The target is a bacterial FHA domain-containing protein, or possibly one domain of it: MAICQCAVCSRYYDDTRFAVCPYCNAQGNAMADEMKTEAYGDAVRSEEKTIGLYFQEQDFDPVTGWLVCVSGTVRGRSFELHMNRNFIGRDRMMDIAITDDPRLCRQKHLSVTYDRRSDHFYIKNENGSVFVNNSPVQKAMELKENDTIRFGSGCYVFVPYCKQERGWQADENR

The starting binder was this nanobody, numbered sequentially along the chain: QVQLQESGGGLVQPGGSLRLSCAASGTDKYLIELGWYRQAPGKERELVASILGEEFTDYAESVEGRFTISRDNVKNTLYLQMNSLKPEDTAMYYCRDENSDSWGQGTQVTVSS

Modelled complex:
Amino acid sequence: MAICQCAVCSRYYDDTRFAVCPYCNAQGNAMADEMKTEAYGDAVRSEEKTIGLYFQEQDFDPVTGWLVCVSGTVRGRSFELHMNRNFIGRDRMMDIAITDDPRLCRQKHLSVTYDRRSDHFYIKNENGSVFVNNSPVQKAMELKENDTIRFGSGCYVFVPYCKQERGWQADENR
Amino acid sequence: QVQLQESGGGLVQPGGSLRLSCAASGTDKYLIELGWYRQAPGKERELVASILGEEFTDYAESVEGRFTISRDNVKNTLYLQMNSLKPEDTAMYYCRDENSDSWGQGTQVTVSS
């Protein structure tokens, strides 16, 4: 059972039983604006728009940190966090797709965002429940090194690569 | 305690533009997530736009492409640029600090010919 909040009507439902929100049928109308493109331009195609070769795709997308699963279905696996917003869910189209966790929402269970301007990581519960250090996440909060995060069926430890003394912006002087 | 004060509302013709401002005071903490909400008469208050950190924005479908949320951390001010205004955008607009659950008093936007 994966209890998830509909992004449109805000009602809760079991997304292992229903392919779309049973109250409004709008869940999974995948919103392009939830991709990792709010800080970058979109790389999009119209069918006769052959200008896709002129869109700058971000070639430099370094790892900024990791979530290391320490218990649950995917214990022992690690997941890379890249710059900007990282959406996590069991759908293969998520930035971090954990397809074998039956308690994870298909789309956008949570997000972890590295904001290079503030040099901080933020965690936000999107459609699913998230706990940090045993406290429920109800609003966006700063994620700190070694925080313990529970979502879906798993428990994860946050490990930053980017931190005050190390980071891609701090390395520009080389 | 976070204190929020909106300004910039007014009467505008359809197709016009307005820029709302929300000045934040009463704290020296970085405000992680800020949002603009609106409430039309007889309707529930709804999220219009939000910003997480410096540049991670979300918009209601009804305003996407027309409205732009931004922030200025030197002035500690949140903005909403509203272009191509429509009569259905008529509402009281509020800013909110999501983490402290603090609201401003609101600024009225009226779009009518």

The site covered target strand residues R85, T113, D115, Y122 and K124, plus nearby loops and a helix. Binder I32 (CDR1) lay against target Y122, A140 and M141, binder CDR2 ran past target D115 and R85, and binder N99 (CDR3) hydrogen-bonded to target K139 and A140. All structures and outcomes here are computed predictions, with no experimental check.

The first step changed L to I at position 52 and D to Q at position 58, both in CDR2. What followed for predicted binding was severe impairment. L52 had rested against target Y122 and D58 had formed a salt bridge with target R85, but the variant could not be placed reliably. The lost charge, the new branching or both may have been responsible.

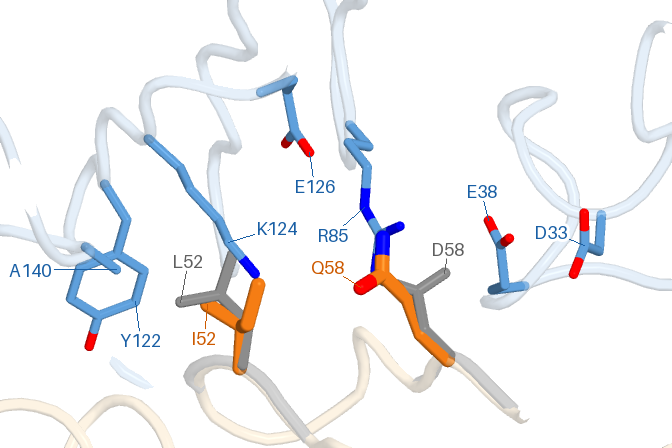
L to I at 52 and D to Q at 58, laid onto the parent's pose near target R85 and Y122, with old side chains gray, new ones orange and target residues blue. Dashes in these pictures mark polar contacts in a single prediction; the description keeps to bonds found in a majority of the models.

The predicted verdict on D to T at position 28 with Y to F at position 30, in CDR1, was improved binding. Position 28 had no lasting target contact either way, and both rings only grazed target Y122. The gain may have been indirect, since binder L52 reached target T113 and binder E55 gained a backbone hydrogen bond to target D115. Neither change could be credited alone, and the pair became the parent.

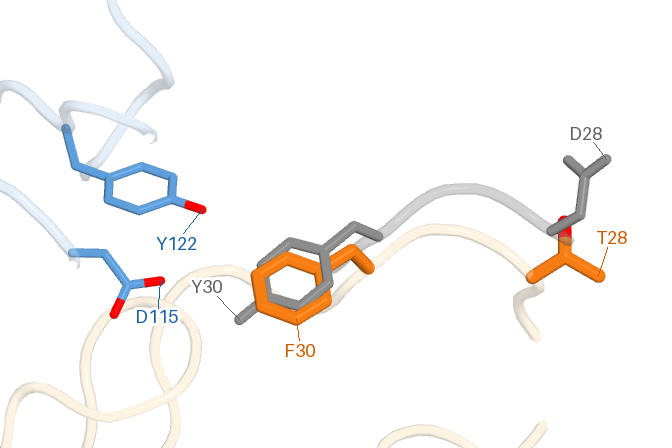
D to T at 28 and Y to F at 30, with target D115 and Y122.

Changing L to I at position 52 with D to G at position 58 was expected to weaken binding greatly. No dependable pose replaced L52's contacts with target T113 and Y122 or D58's salt bridge. This step again combined isoleucine with loss of the acid, so their effects remained entangled.

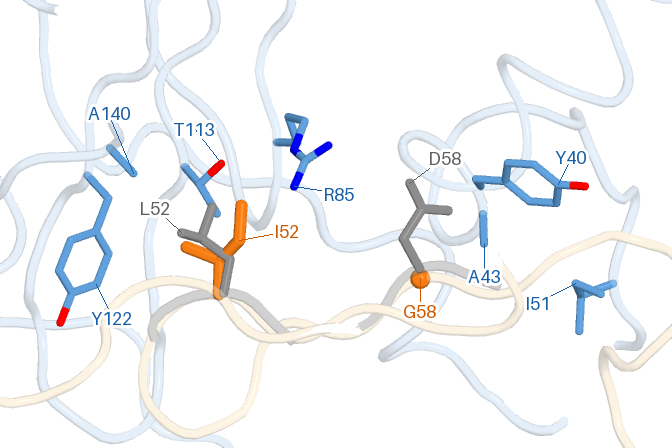
L to I at 52 and D to G at 58, with target R85, T113 and Y122.

The modelled outcome of E to D at position 54 with D to K at position 58 was a large loss of binding. E54 had hydrogen-bonded through the backbone to target D115 and touched target R117 and S118. The variant had no trustworthy pose. Lysine facing target R85 would swap attraction for repulsion, though shortening residue 54 may also have mattered.

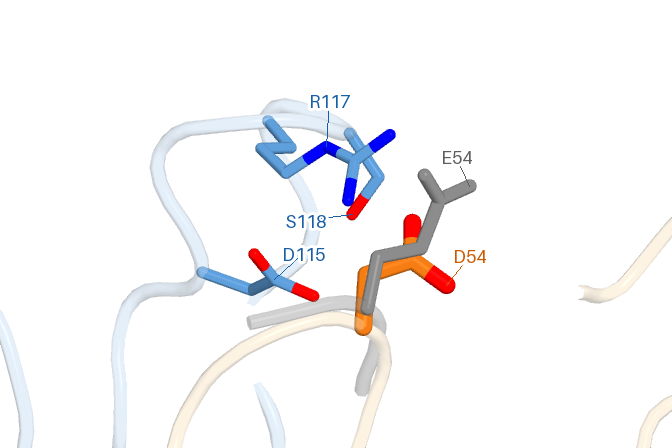
E to D at 54, with target D115, R117 and S118.

The next step changed G to N at position 53 in CDR2, and predicted binding was severely impaired. Glycine had just brushed target D115 and Y122, whereas asparagine left the binder's placement uncertain, perhaps for lack of room.

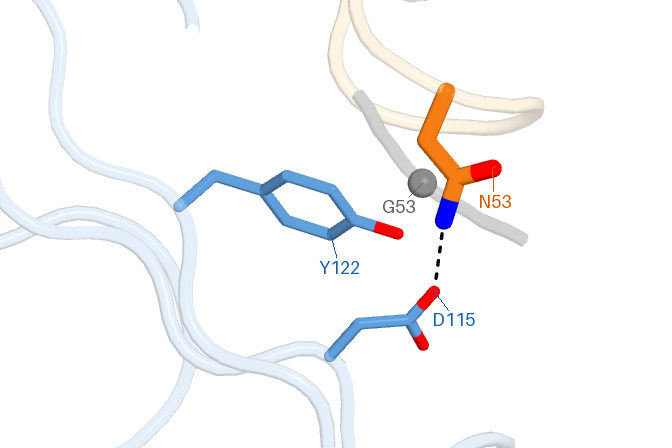
G to N at 53, with target D115 and Y122.

For I to Y at position 32, the computed verdict was much worse binding. Tyrosine kept isoleucine's contacts with target Y122 and M141 but traded A140 for E142, and binder E55 lost its backbone bond to target D115. The bulky ring probably fitted this hydrophobic patch poorly.

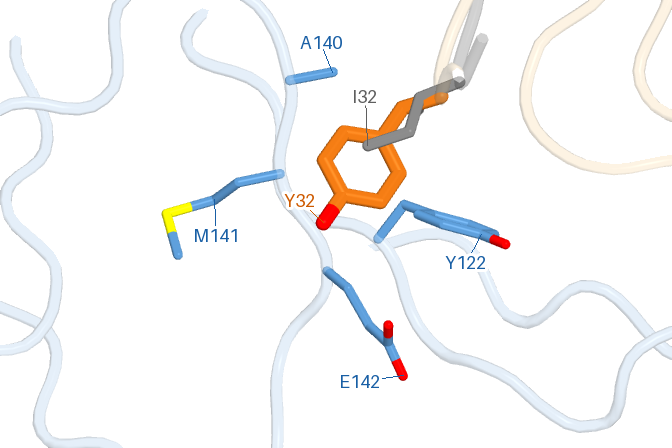
I to Y at 32, with target Y122, A140, M141 and E142.

Changing L to Y at position 52 was expected to weaken binding. Tyrosine added target R85 and A140 to leucine's contacts, but binder D58 lost its salt bridge and binder E55 its hydrogen bonds to target D115 and R117. The extra packing apparently did not pay for the disturbed polar contacts.

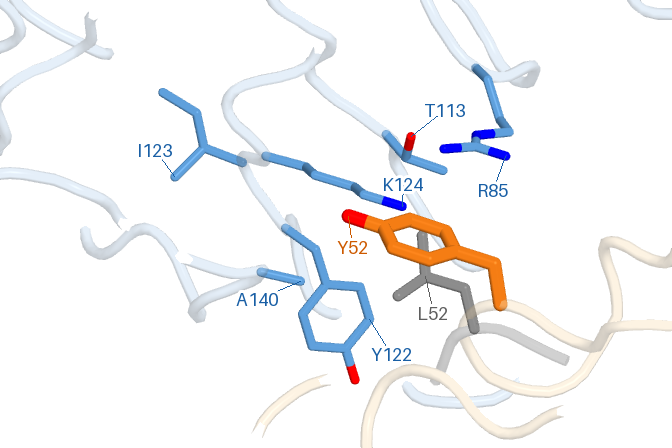
L to Y at 52, with target R85, T113, Y122 and A140.

The predicted outcome of E to W at position 33 (CDR1) with N to E at position 99 was a large loss of binding. E33 had paired with target K124, and N99 had touched target K139 and hydrogen-bonded to the backbone of A140. No reliable complex emerged. Tryptophan cannot form that salt bridge and glutamate lacks asparagine's amide donor, so either could explain it.

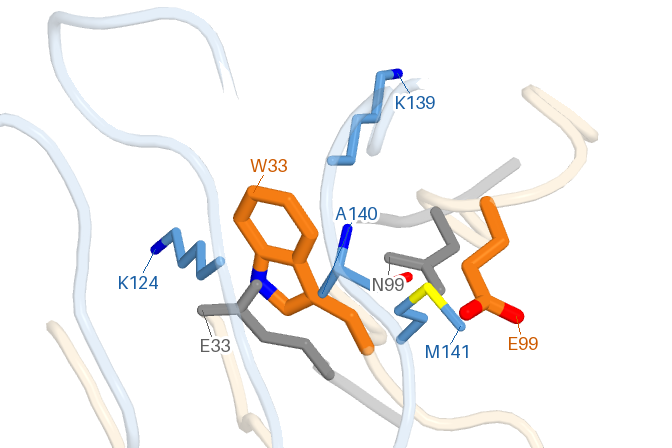
E to W at 33 and N to E at 99, with target K124, K139 and A140.

Another step changed G to A at position 53, with no net effect on predicted binding. Alanine sat more firmly against target D115 and Y122, and the pose moved. Binder T57 gained a backbone bond to target R85, while binder L52 lost its packing and binder E54 its backbone bond to target D115. These seemingly cancelled out, and the parent kept glycine.

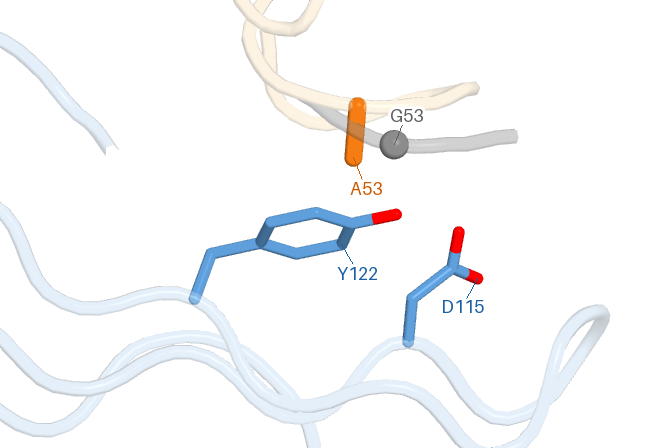
G to A at 53, with target D115 and Y122.

The modelled verdict on R to P at position 96 in CDR3 was worse binding. Proline made no consistent target contact and removed a positive charge near target K139, which might have seemed helpful. But the pose shifted, and binder E54 and E55 lost their backbone bonds to target D115. Proline may have distorted the binder's backbone.

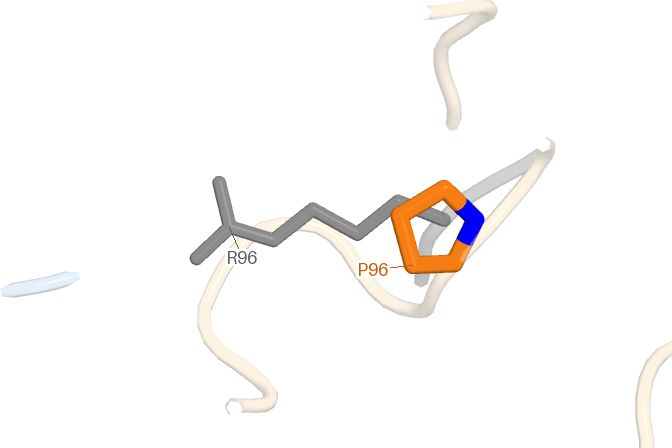
R to P at 96, with the old binder laid onto the new pose and no target residue close enough to draw.

Changing F to W at position 30 was expected to weaken binding sharply. Phenylalanine had only skimmed target Y122, yet tryptophan gave no credible pose. So light a contact does not explain the loss.

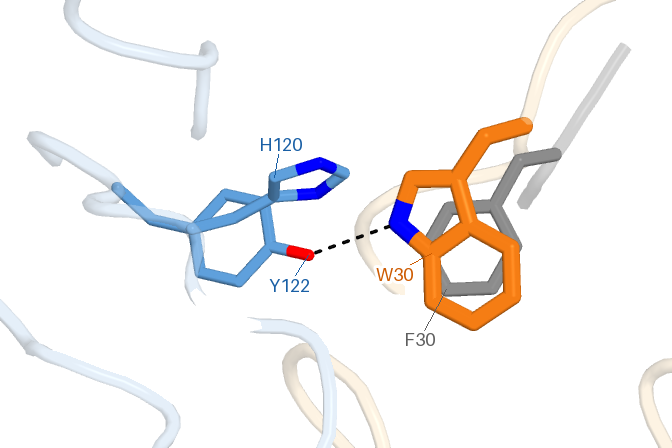
F to W at 30, with target H120 and Y122.

The computed outcome of I to M at position 32 was a large loss of binding. Isoleucine had nestled against target Y122, A140 and M141, while the methionine variant could not be positioned with confidence. Together with the tyrosine result, this suggested a need for a compact, branched shape.

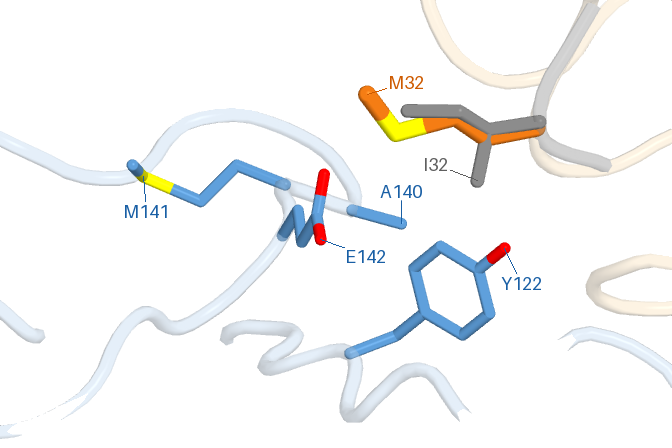
I to M at 32, with target Y122, A140 and M141.

A further step changed F to M at position 30, and predicted binding was impaired. Methionine grazed target Y122 as phenylalanine had, but binder E55 lost its backbone bond to target D115, hinting at an indirect effect.

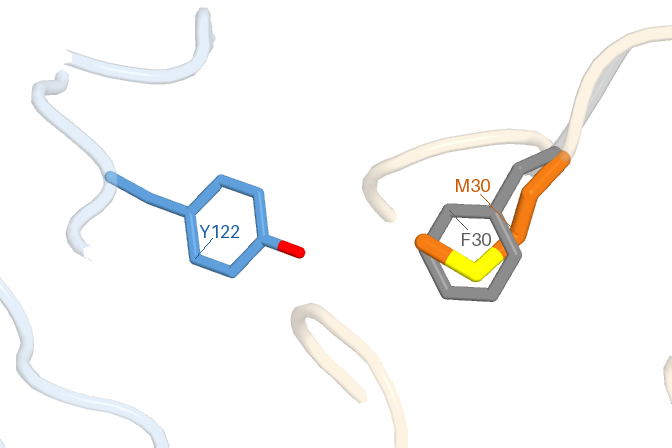
F to M at 30, with target Y122.

For F to N at position 30, the predicted verdict was worse binding. The light touch on target Y122 disappeared, and binder E55 exchanged its bond to target D115 for one to the backbone of R116. Phenylalanine may have had the size and shape to support the neighbouring loop.

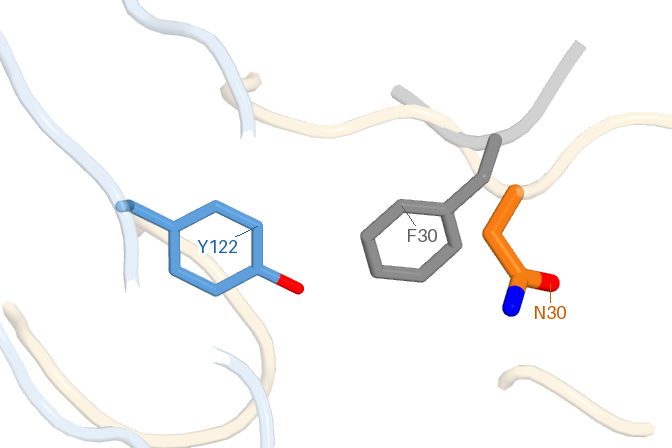
F to N at 30, with target Y122.

Changing D to E at position 58 was expected to improve binding. Both acids formed the salt bridge with target R85, so the contacts alone did not explain the gain, though glutamate's longer reach may have eased the geometry. This became the parent.

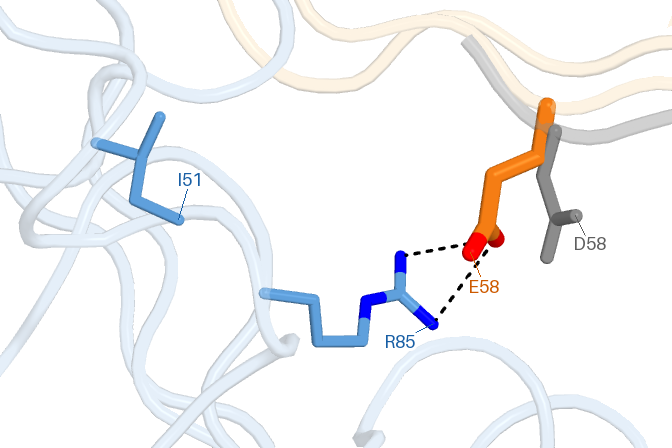
D to E at 58, with target I51 and R85.

The modelled outcome of F to T at position 56 in CDR2 was a gain in binding. Phenylalanine had leaned on target N84, R85 and T113. Threonine gave up N84 but added backbone and side-chain hydrogen bonds to target D115, whose carboxylate suits a hydroxyl donor. It was carried forward.

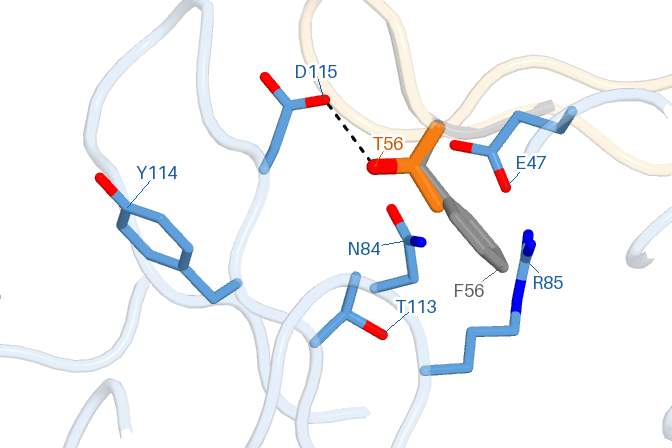
F to T at 56, with the old binder laid onto the new pose near target N84, R85, T113 and D115.

With E changed to I at position 54 and T to I at position 56, predicted binding was impaired. I54 kept glutamate's contacts. I56 touched target N84, R85, T113 and D115 but lost threonine's hydrogen bonds, and binder E55 lost its bond to the backbone of target R117. The missing hydroxyl was a plausible cause, although this step did not isolate it.

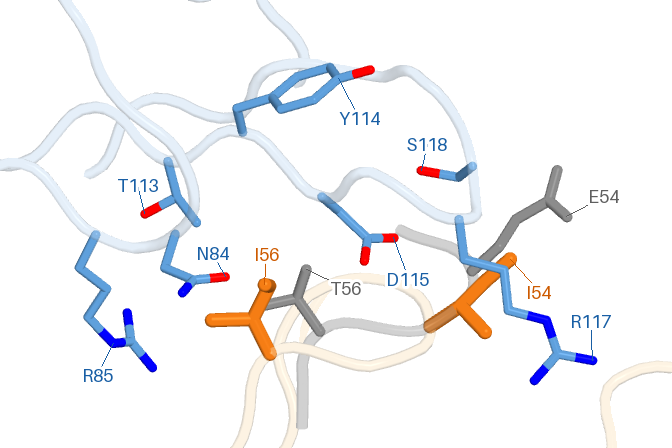
E to I at 54 and T to I at 56, with target R85, T113, D115 and R117.

The best design carried T28, F30, T56 and E58, and was predicted to bind far better than the start, with a confidently modelled interface: QVQLQESGGGLVQPGGSLRLSCAASGTTKFLIELGWYRQAPGKERELVASILGEETTEYAESVEGRFTISRDNVKNTLYLQMNSLKPEDTAMYYCRDENSDSWGQGTQVTVSS

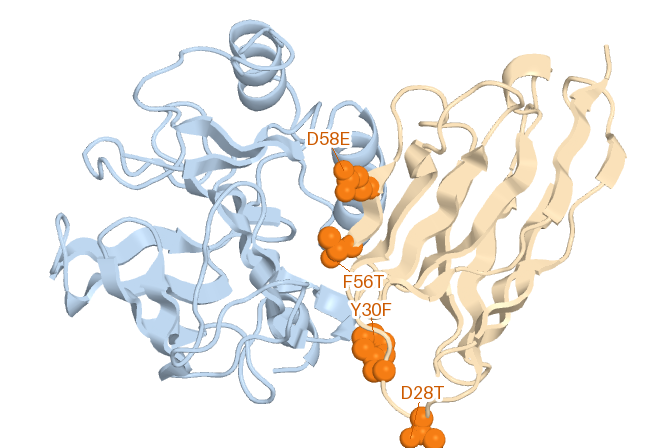
The final complex, with the target pale blue, the binder pale orange and side chains that differ from the start as orange spheres.

For this target, the predictions favor compact hydrophobic side chains around its Y122, namely binder I32 and L52, with glycine or alanine at binder position 53. They favor hydrogen bonds to target D115, from the backbone at binder positions 54 and 55 and from a small hydroxyl residue at 56. The target's basic residues were met by binder acids: E58 for R85, E55 for R116 and R117, and E33 for K124. Binder N99 held the loop at target A140, though neither it nor E33 was changed alone. At binder position 30, phenylalanine was preferred to tryptophan, methionine and asparagine. The predictions argue against tyrosine or methionine at 32, tyrosine at 52, asparagine at 53 and proline at 96, and, less certainly, against removing the negative charge at 58.